The target is a carrier domain-containing protein from Vibrionaceae.

Target sequence: MNRLEAESENAVAAKDILPTMSLRDDLGMDSMQAVSLTLDLEDSLSISIDDEDLVKLTTVNDLLEIIELKLSEKDG

Starting nanobody, numbered sequentially along the chain: QVQLQESGGGLVQAGGSLRLSCTASGRTSGIKAVGWFRQAPGKDREFVAAILWRVDYTDNAGSVKGRFTISRDNAKNTVYLQMNSLKPEDTAVYYCAAVVKRVYGPPPFTTYWGQGTQVTVSS

Structure prediction before any mutation:
């Protein structure tokens, strides 16, 4: 969540971020910010997020689901 | 290190067109995305358009949607911004930027910027 706050152009605080929020429309995230975020997440969590996964992400929940999936694959 | 060189800026009448180019050189193998930003005098820099380097995906700011088209030529390490139906409010310095994945060390990416090219749209 703090990474989303850092990337948001609409200055949405981490406590105000909802899973149903659109990354583009609610958080003001452009594709450059989205790429940067996924690279940060890959490094921080030691997971892999493909460009094809990235282009499918619409909401905060979509992002959380892909993170959970990738963490599960890494561990199991 | 990645260097970005913009070209194609200039003076154009309202309703006209310009094509901006951004050529990347240096260690370009890690480029993930290239985009255009602009900054008018006294205003914050704003996003214009971006293209992913390895998938067929583009993103445009609402204010330029339908008028500007971003494209790329990977063989030439070049990204283009076709600017049509230009308006005086499009007047700004246009900057090319690239997000480049780093192999080692924090941060896991670096964003490189060009020096900018002036676009002036007269009424």
């Amino acid at each position: 969540m703090n990474r989303l706050e850092a990337e948001s152009e609409n200055a949405v605080a981490a406590k105000d971020i909802l899973p149903t929020m659109s990354l583009r429309d609610d958080l003001g995230m452009d594709s450059m910010q989205a790429v940067s975020l996924t690279l940060d997440l890959e490094d921080s969590l030691s997971i892999s997020i493909d460009d094809e996964d990235l282009v499918k992400l619409t909401t905060v929940n979509d992002l959380l689901e892909i993170i959970e999936l990738k963490l599960s694959e890494k561990d199991g | 290190q990645v260097q970005l060189q913009e070209s194609g800026g200039g003076l154009v009448q309202a309703g006209g067109s310009l094509r901006l180019s951004c050529t990347a050189s240096g260690r370009t193998s890690g480029i993930k995305a290239v985009g255009w930003f602009r900054q008018a005098p006294g205003k914050d820099r704003e996003f214009v358009a971006a293209i992913l380097w390895r998938v067929d995906y583009t993103d445009n700011a609402g204010s330029v949607k339908g008028r500007f088209t971003i494209s790329r030529d990977n063989a030439k390490n070049t990204v283009y911004l076709q600017m049509n139906s230009l308006k005086p409010e499009d007047t700004a310095v246009y900057y090319c930027a690239a997000v480049v994945k780093r192999v080692y060390g924090p941060p896991p990416f670096t964003t490189y910027w060009g020096q900018g090219t002036q676009v002036t749209v007269s009424s």

All structures and binding outcomes here come from computed models of the interface, not from measurement.

The first trial alters the binder by Y57F/A97Y/P108N/F109L. Y57 lies against target V55 and A97 grazes target M32, while in CDR3, P108 and F109 together cover target S36, L39, D40 and D43. The predicted grip loosens, and the starting design remains the incumbent. Y97 packs on target M32, but N108 and L109 find no steady partner, which probably outweighs that gain.

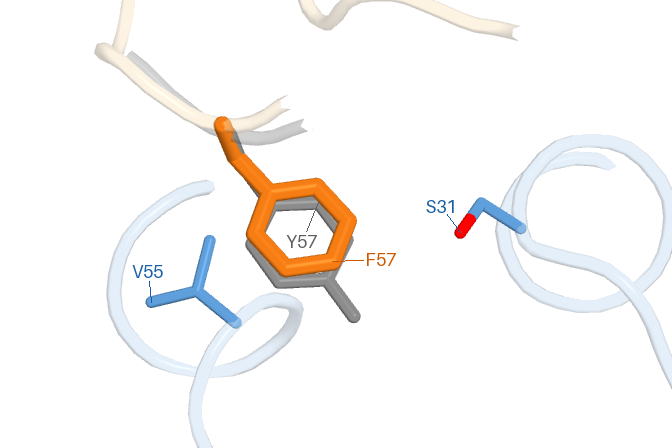
Y57F near target S31 and V55, with the old side chain gray, the new one orange and target residues blue. In every panel, a dashed line is a polar contact in that particular model; the text follows the consensus of the predictions, so the two can differ.

D59Q/V99D replaces a CDR2 aspartate hydrogen-bonded to target S31 and a CDR3 valine resting on target M32 and V35. The pair appears severely detrimental to predicted binding. No reliable pose emerges, plausibly because burying a carboxylate against those hydrophobic side chains is costly.

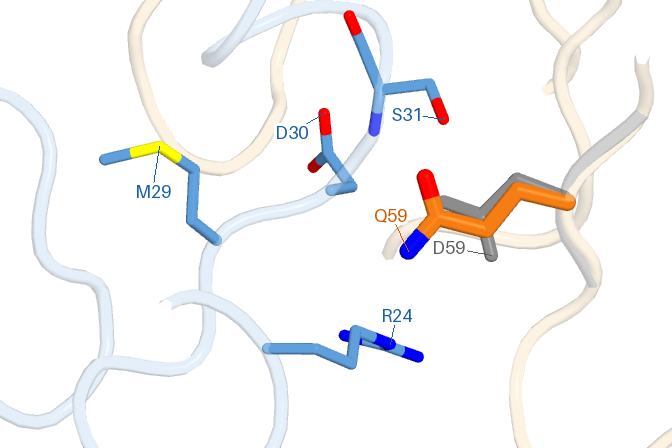
D59Q laid onto the earlier pose, with target R24, M29, D30 and S31.

K32R/K101P/Y104G/P107V changes K32 of CDR1, which touches target V35 and L39 and forms a salt bridge with D51. Binder K101 also meets L39, while Y104 and P107 lack steady contacts. The binder is predicted to bind about as before, and the incumbent stands. Arginine keeps the salt bridge and proline still touches L39, which may explain the tolerance.

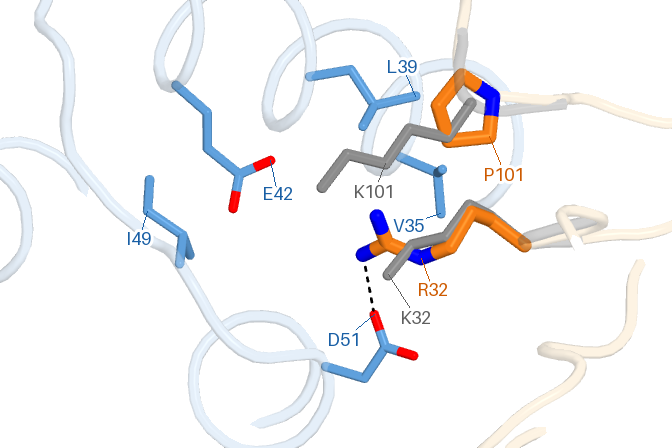
K32R and K101P beside target V35, L39, E42 and D51.

D59E/V99I lengthens the residues facing target S31 and the target's M32/V35 patch. The modelled interaction is strengthened, and this design becomes the incumbent. E59 keeps the hydrogen bonds to the side chain and backbone of S31 and adds a salt bridge with target R24, while I99 brings more hydrocarbon to the same patch. Either swap could be responsible.

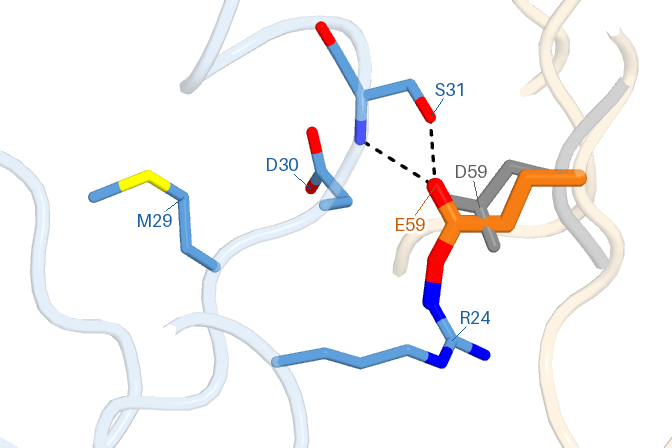
D59E with target R24, D30 and S31.

G35H/Y57F/A97N/F109Y alters two small residues at the edge of target M32, along with the aromatics on target V55 and S36/L39. The predicted grip is greatly loosened. The model cannot place the binder with confidence, perhaps because larger, polar groups crowd the methionine.

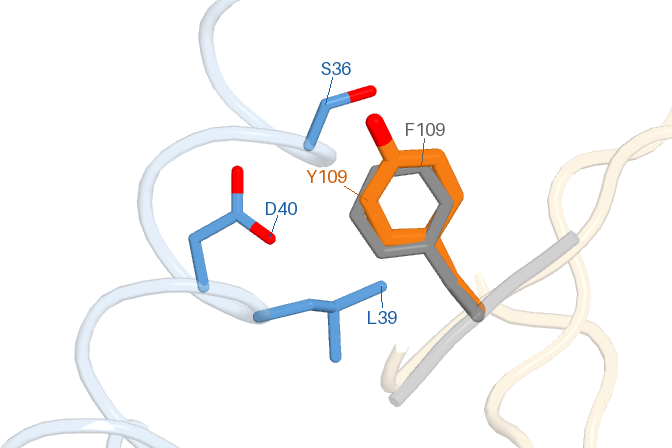
F109Y beside target S36, L39 and D40.

K101L/P108F replaces a lysine that touches target L39 and now pairs with E42, and a proline lying on target L39 and D43. The swaps appear highly detrimental to computed binding. With no dependable pose to inspect, the lost charge pair and a reshaped CDR3 loop are only suspects.

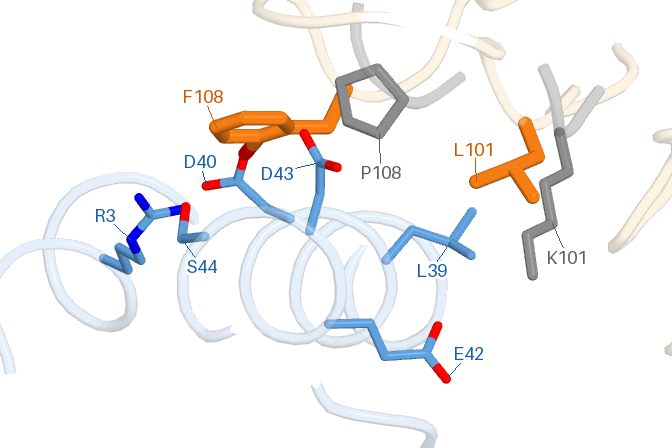
K101L and P108F near target L39, D40, E42 and D43.

L52M/P107H changes a CDR2 leucine that only brushes target V35, L54 and V55, and a proline with no steady partner. The binder is predicted to bind tighter and takes over as incumbent. M52 packs on target V35, D51 and V55, while H107 makes no lasting contact. The flexible methionine probably fills space that the branched leucine fits poorly.

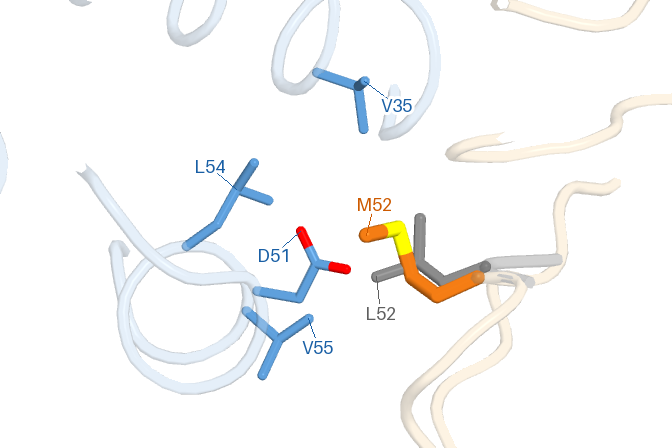
L52M among target V35, D51, L54 and V55.

V55Y/E59Q exchanges the binder valine on target D51 and E52 and the glutamate engaging target R24 and S31. The modelled interaction is undermined. Q59 retains the hydrogen bonds but cannot form the salt bridge. The tyrosine reaches target V55, while binder M52 loses that residue and V35, so lost charge and displaced packing may both contribute.

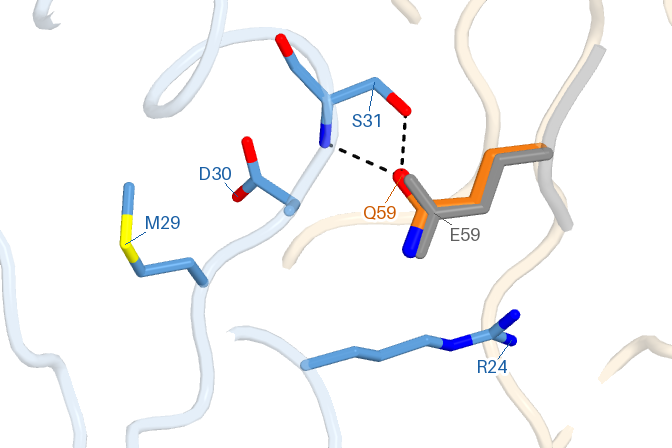
E59Q with target R24, D30 and S31.

K32R/A33M/A97F/I99R alters the partner of target D51 and three residues around target M32. The predicted grip is far weaker. No convincing complex forms, possibly because the hydrophobic patch cannot accommodate both added bulk and an arginine's charge.

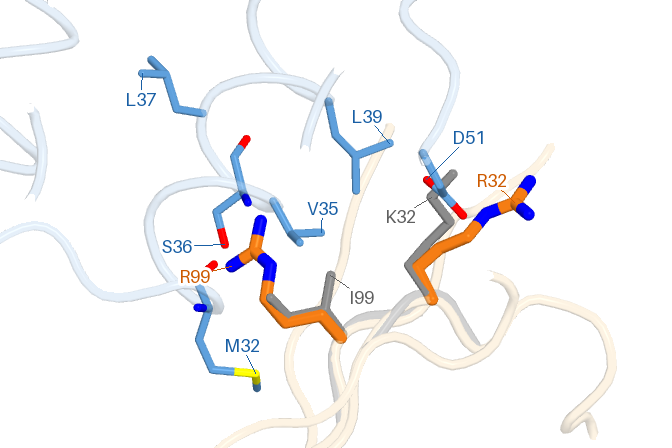
I99R and K32R laid onto the earlier pose, near target M32, V35, L39 and D51.

R54W/A98G/I99V/P108T involves R54, which grazes target D51, the uninvolved A98, I99 on target M32 and V35, and P108 on target L39, D40 and D43. The set appears detrimental to predicted binding. V99 keeps the same partners, and T108 loses D40 but hydrogen-bonds to the backbone of L39. A looser CDR3 and thinner packing might explain the decline.

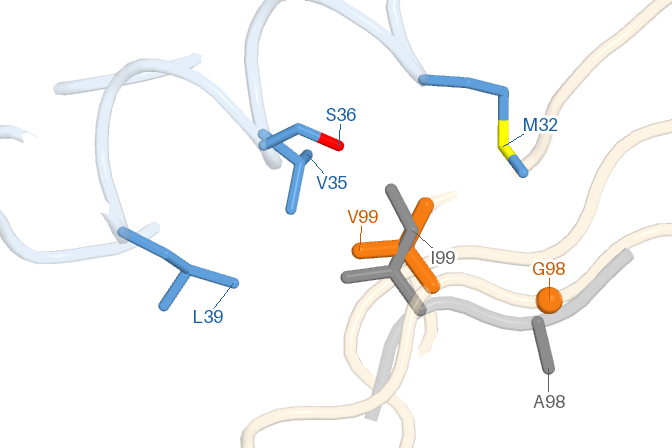
I99V and A98G near target M32, V35, S36 and L39.

Y57N/F109I removes the rings lying on target V55 and on target S36 and L39. The binder is expected to bind more loosely. N57 still meets V55, but I109 reaches only L39, and binder P108 slips off L39 and D40. Reduced coverage of this target helix is a likely cause.

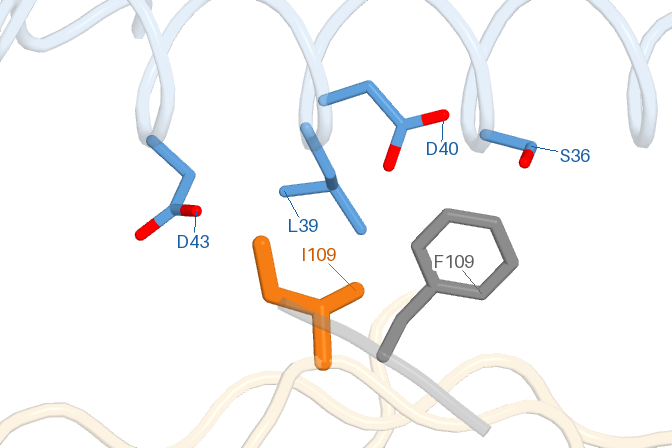
F109I beside target S36, L39, D40 and D43.

K32N/V34N/G35R/R54H changes the lysine paired with target D51, an arginine grazing that aspartate, and two CDR1 residues bordering target M32. The modelled interaction is badly undermined, leaving no trustworthy pose. Asparagine cannot supply the salt bridge, and arginine probably fits poorly where glycine sat.

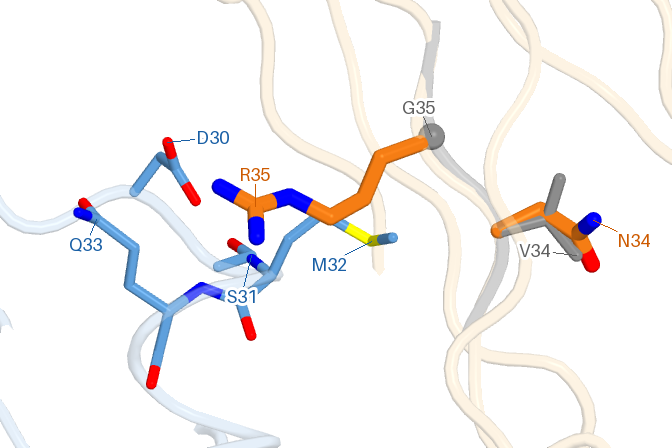
G35R and V34N laid onto the earlier pose, near target D30, S31, M32 and Q33.

V34S/A50L/I99Y/K101E alters three residues surrounding target M32 and the lysine on target L39. The predicted grip loosens drastically. The binder finds no settled position, perhaps because the methionine is crowded and the new glutamate faces an acidic target surface that includes E42.

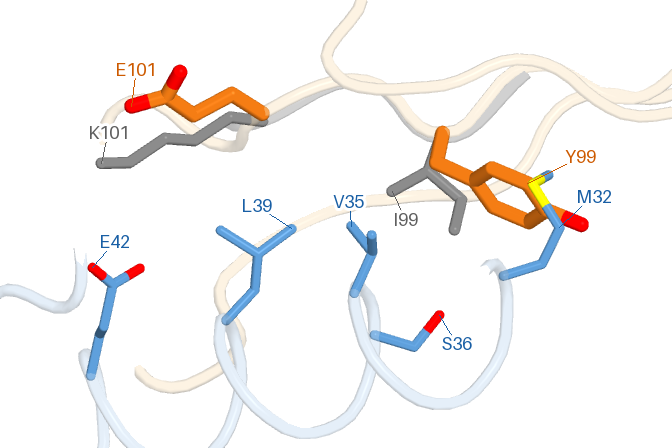
I99Y and K101E laid onto the earlier pose, near target M32, V35, L39 and E42.

A50M/K101V swaps the alanine against target M32 and the lysine against target L39. The pair appears detrimental to computed binding. Both contacts survive and M50 also reaches target S31, but binder E59 loses its hydrogen bond to that serine's backbone. The longer side chain may push the two apart.

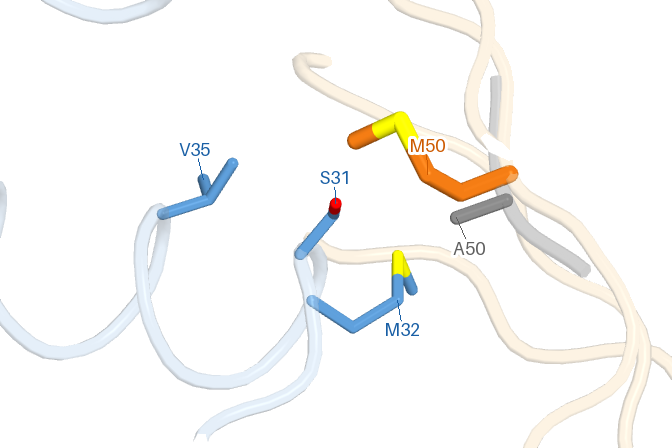
A50M beside target S31, M32 and V35.

A98W/Y104R/F109Q/T111I changes four CDR3 residues, of which only F109 has steady contacts, with target S36 and L39. The binder is predicted to bind tighter, and all four swaps pass into the new incumbent. Q109 keeps that packing and adds hydrogen bonds to target D40 and to the side chain and backbone of S36. I111 just grazes S36, while W98 and R104 have no steady partners. An amide seems to suit this partly polar surface, though its effect is not isolated.

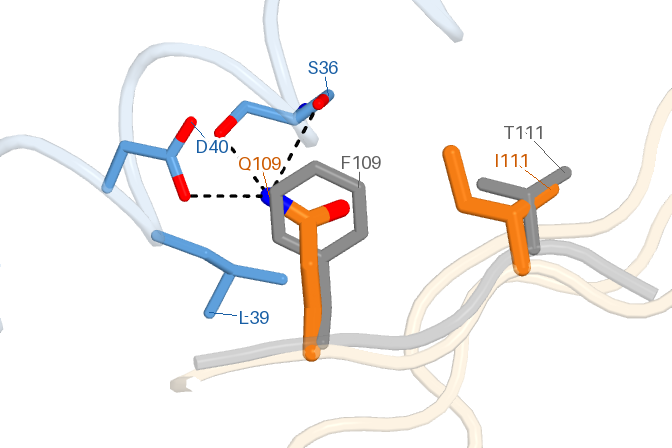
F109Q and T111I with target S36, L39 and D40.

A50D/E59L/A97I/I99P replaces three residues around target M32 and the glutamate that now meets target D30 and S31. The modelled interaction is severely undermined, and no credible pose remains. Leucine's side chain cannot hydrogen-bond to the serine, and aspartate is probably a poor neighbor for the methionine.

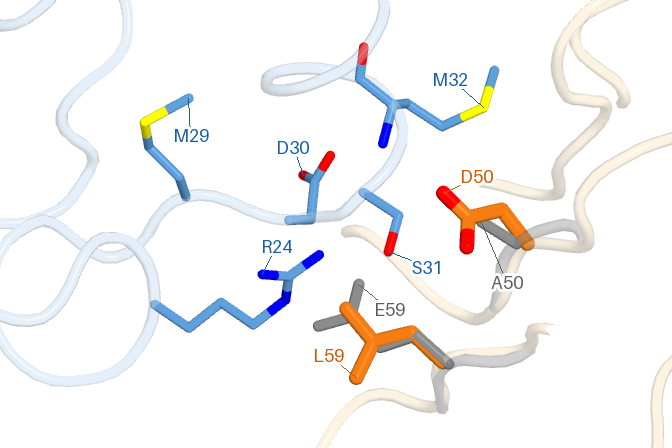
E59L and A50D laid onto the earlier pose, near target R24, D30, S31 and M32.

K32R/I99V alters the lysine on target L39 and D51 and the isoleucine on target M32 and V35. The predicted grip is much looser. R32 adds a salt bridge with target E42 and V99 keeps its partners, but binder P108 leaves target L39 and D40, and E59 stops packing on S31. Both residues were tolerated earlier, and the contacts do not fully explain so large a drop.

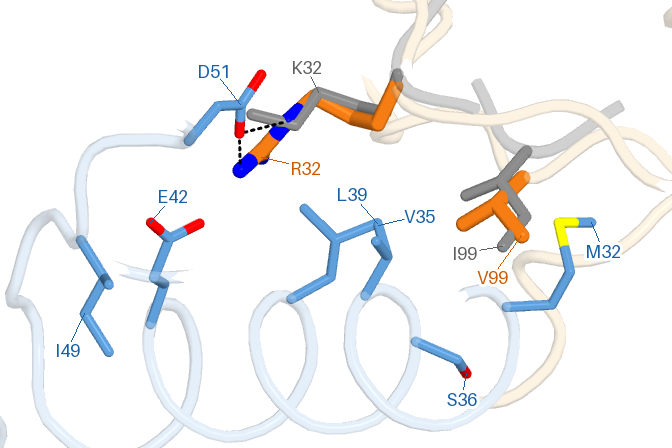
K32R and I99V among target M32, V35, L39, E42 and D51.

Y57L/E59D/K101L/I111T changes the residues facing target V55, D30/S31, L39 and S36, respectively. The set appears strongly detrimental to predicted binding. D59 pairs with target R24 but lacks the hydrogen bond to the backbone of S31, T111 loses touch, and binder M52 leaves target V55. Small losses probably accumulate, and a salt bridge to R24 is not enough to offset them.

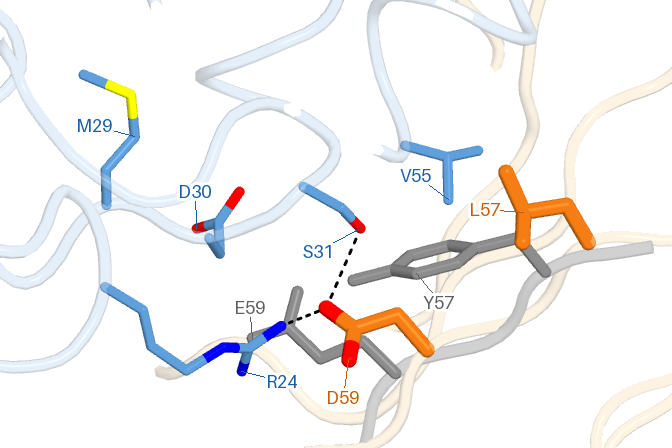
E59D and Y57L near target R24, D30, S31 and V55.

The best design carries L52M/D59E/A98W/V99I/Y104R/P107H/F109Q/T111I. It is predicted to bind far better than the starting nanobody, with moderate confidence in the modelled interface.

Final sequence: QVQLQESGGGLVQAGGSLRLSCTASGRTSGIKAVGWFRQAPGKDREFVAAIMWRVDYTENAGSVKGRFTISRDNAKNTVYLQMNSLKPEDTAVYYCAWIVKRVRGPHPQTIYWGQGTQVTVSS

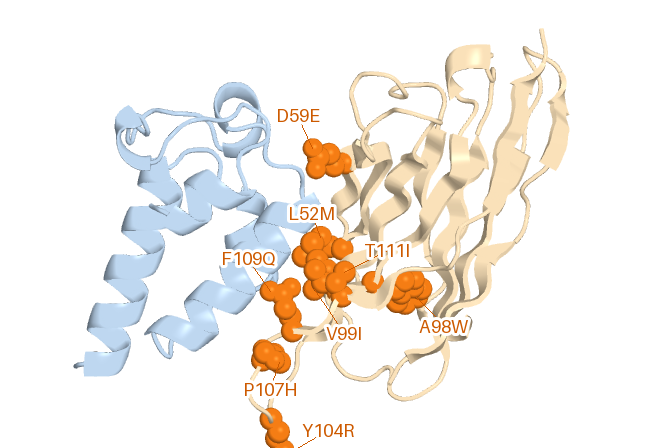
The final complex, with the target pale blue, the binder pale orange and the changed side chains as orange spheres.

The predictions favor a snug, nonpolar fit around target M32 and V35: isoleucine at binder position 99, methionine at 52, framework F37, and small residues at 33, 35, 50 and 97. Around that core they favor glutamate at 59 to hydrogen-bond with target S31, glutamine at 109 for target S36 and D40, and lysine at 32 to pair with target D51. Binder K101 and P108 cover target L39, while binder V55 and Y57 rest on the stretch from target D51 to V55.

The models disfavor charge or large side chains around target M32, loss of the acid at binder position 59, replacement of P108, and aliphatic residues at 109. Because every trial combines swaps, these preferences are inferences rather than isolated effects.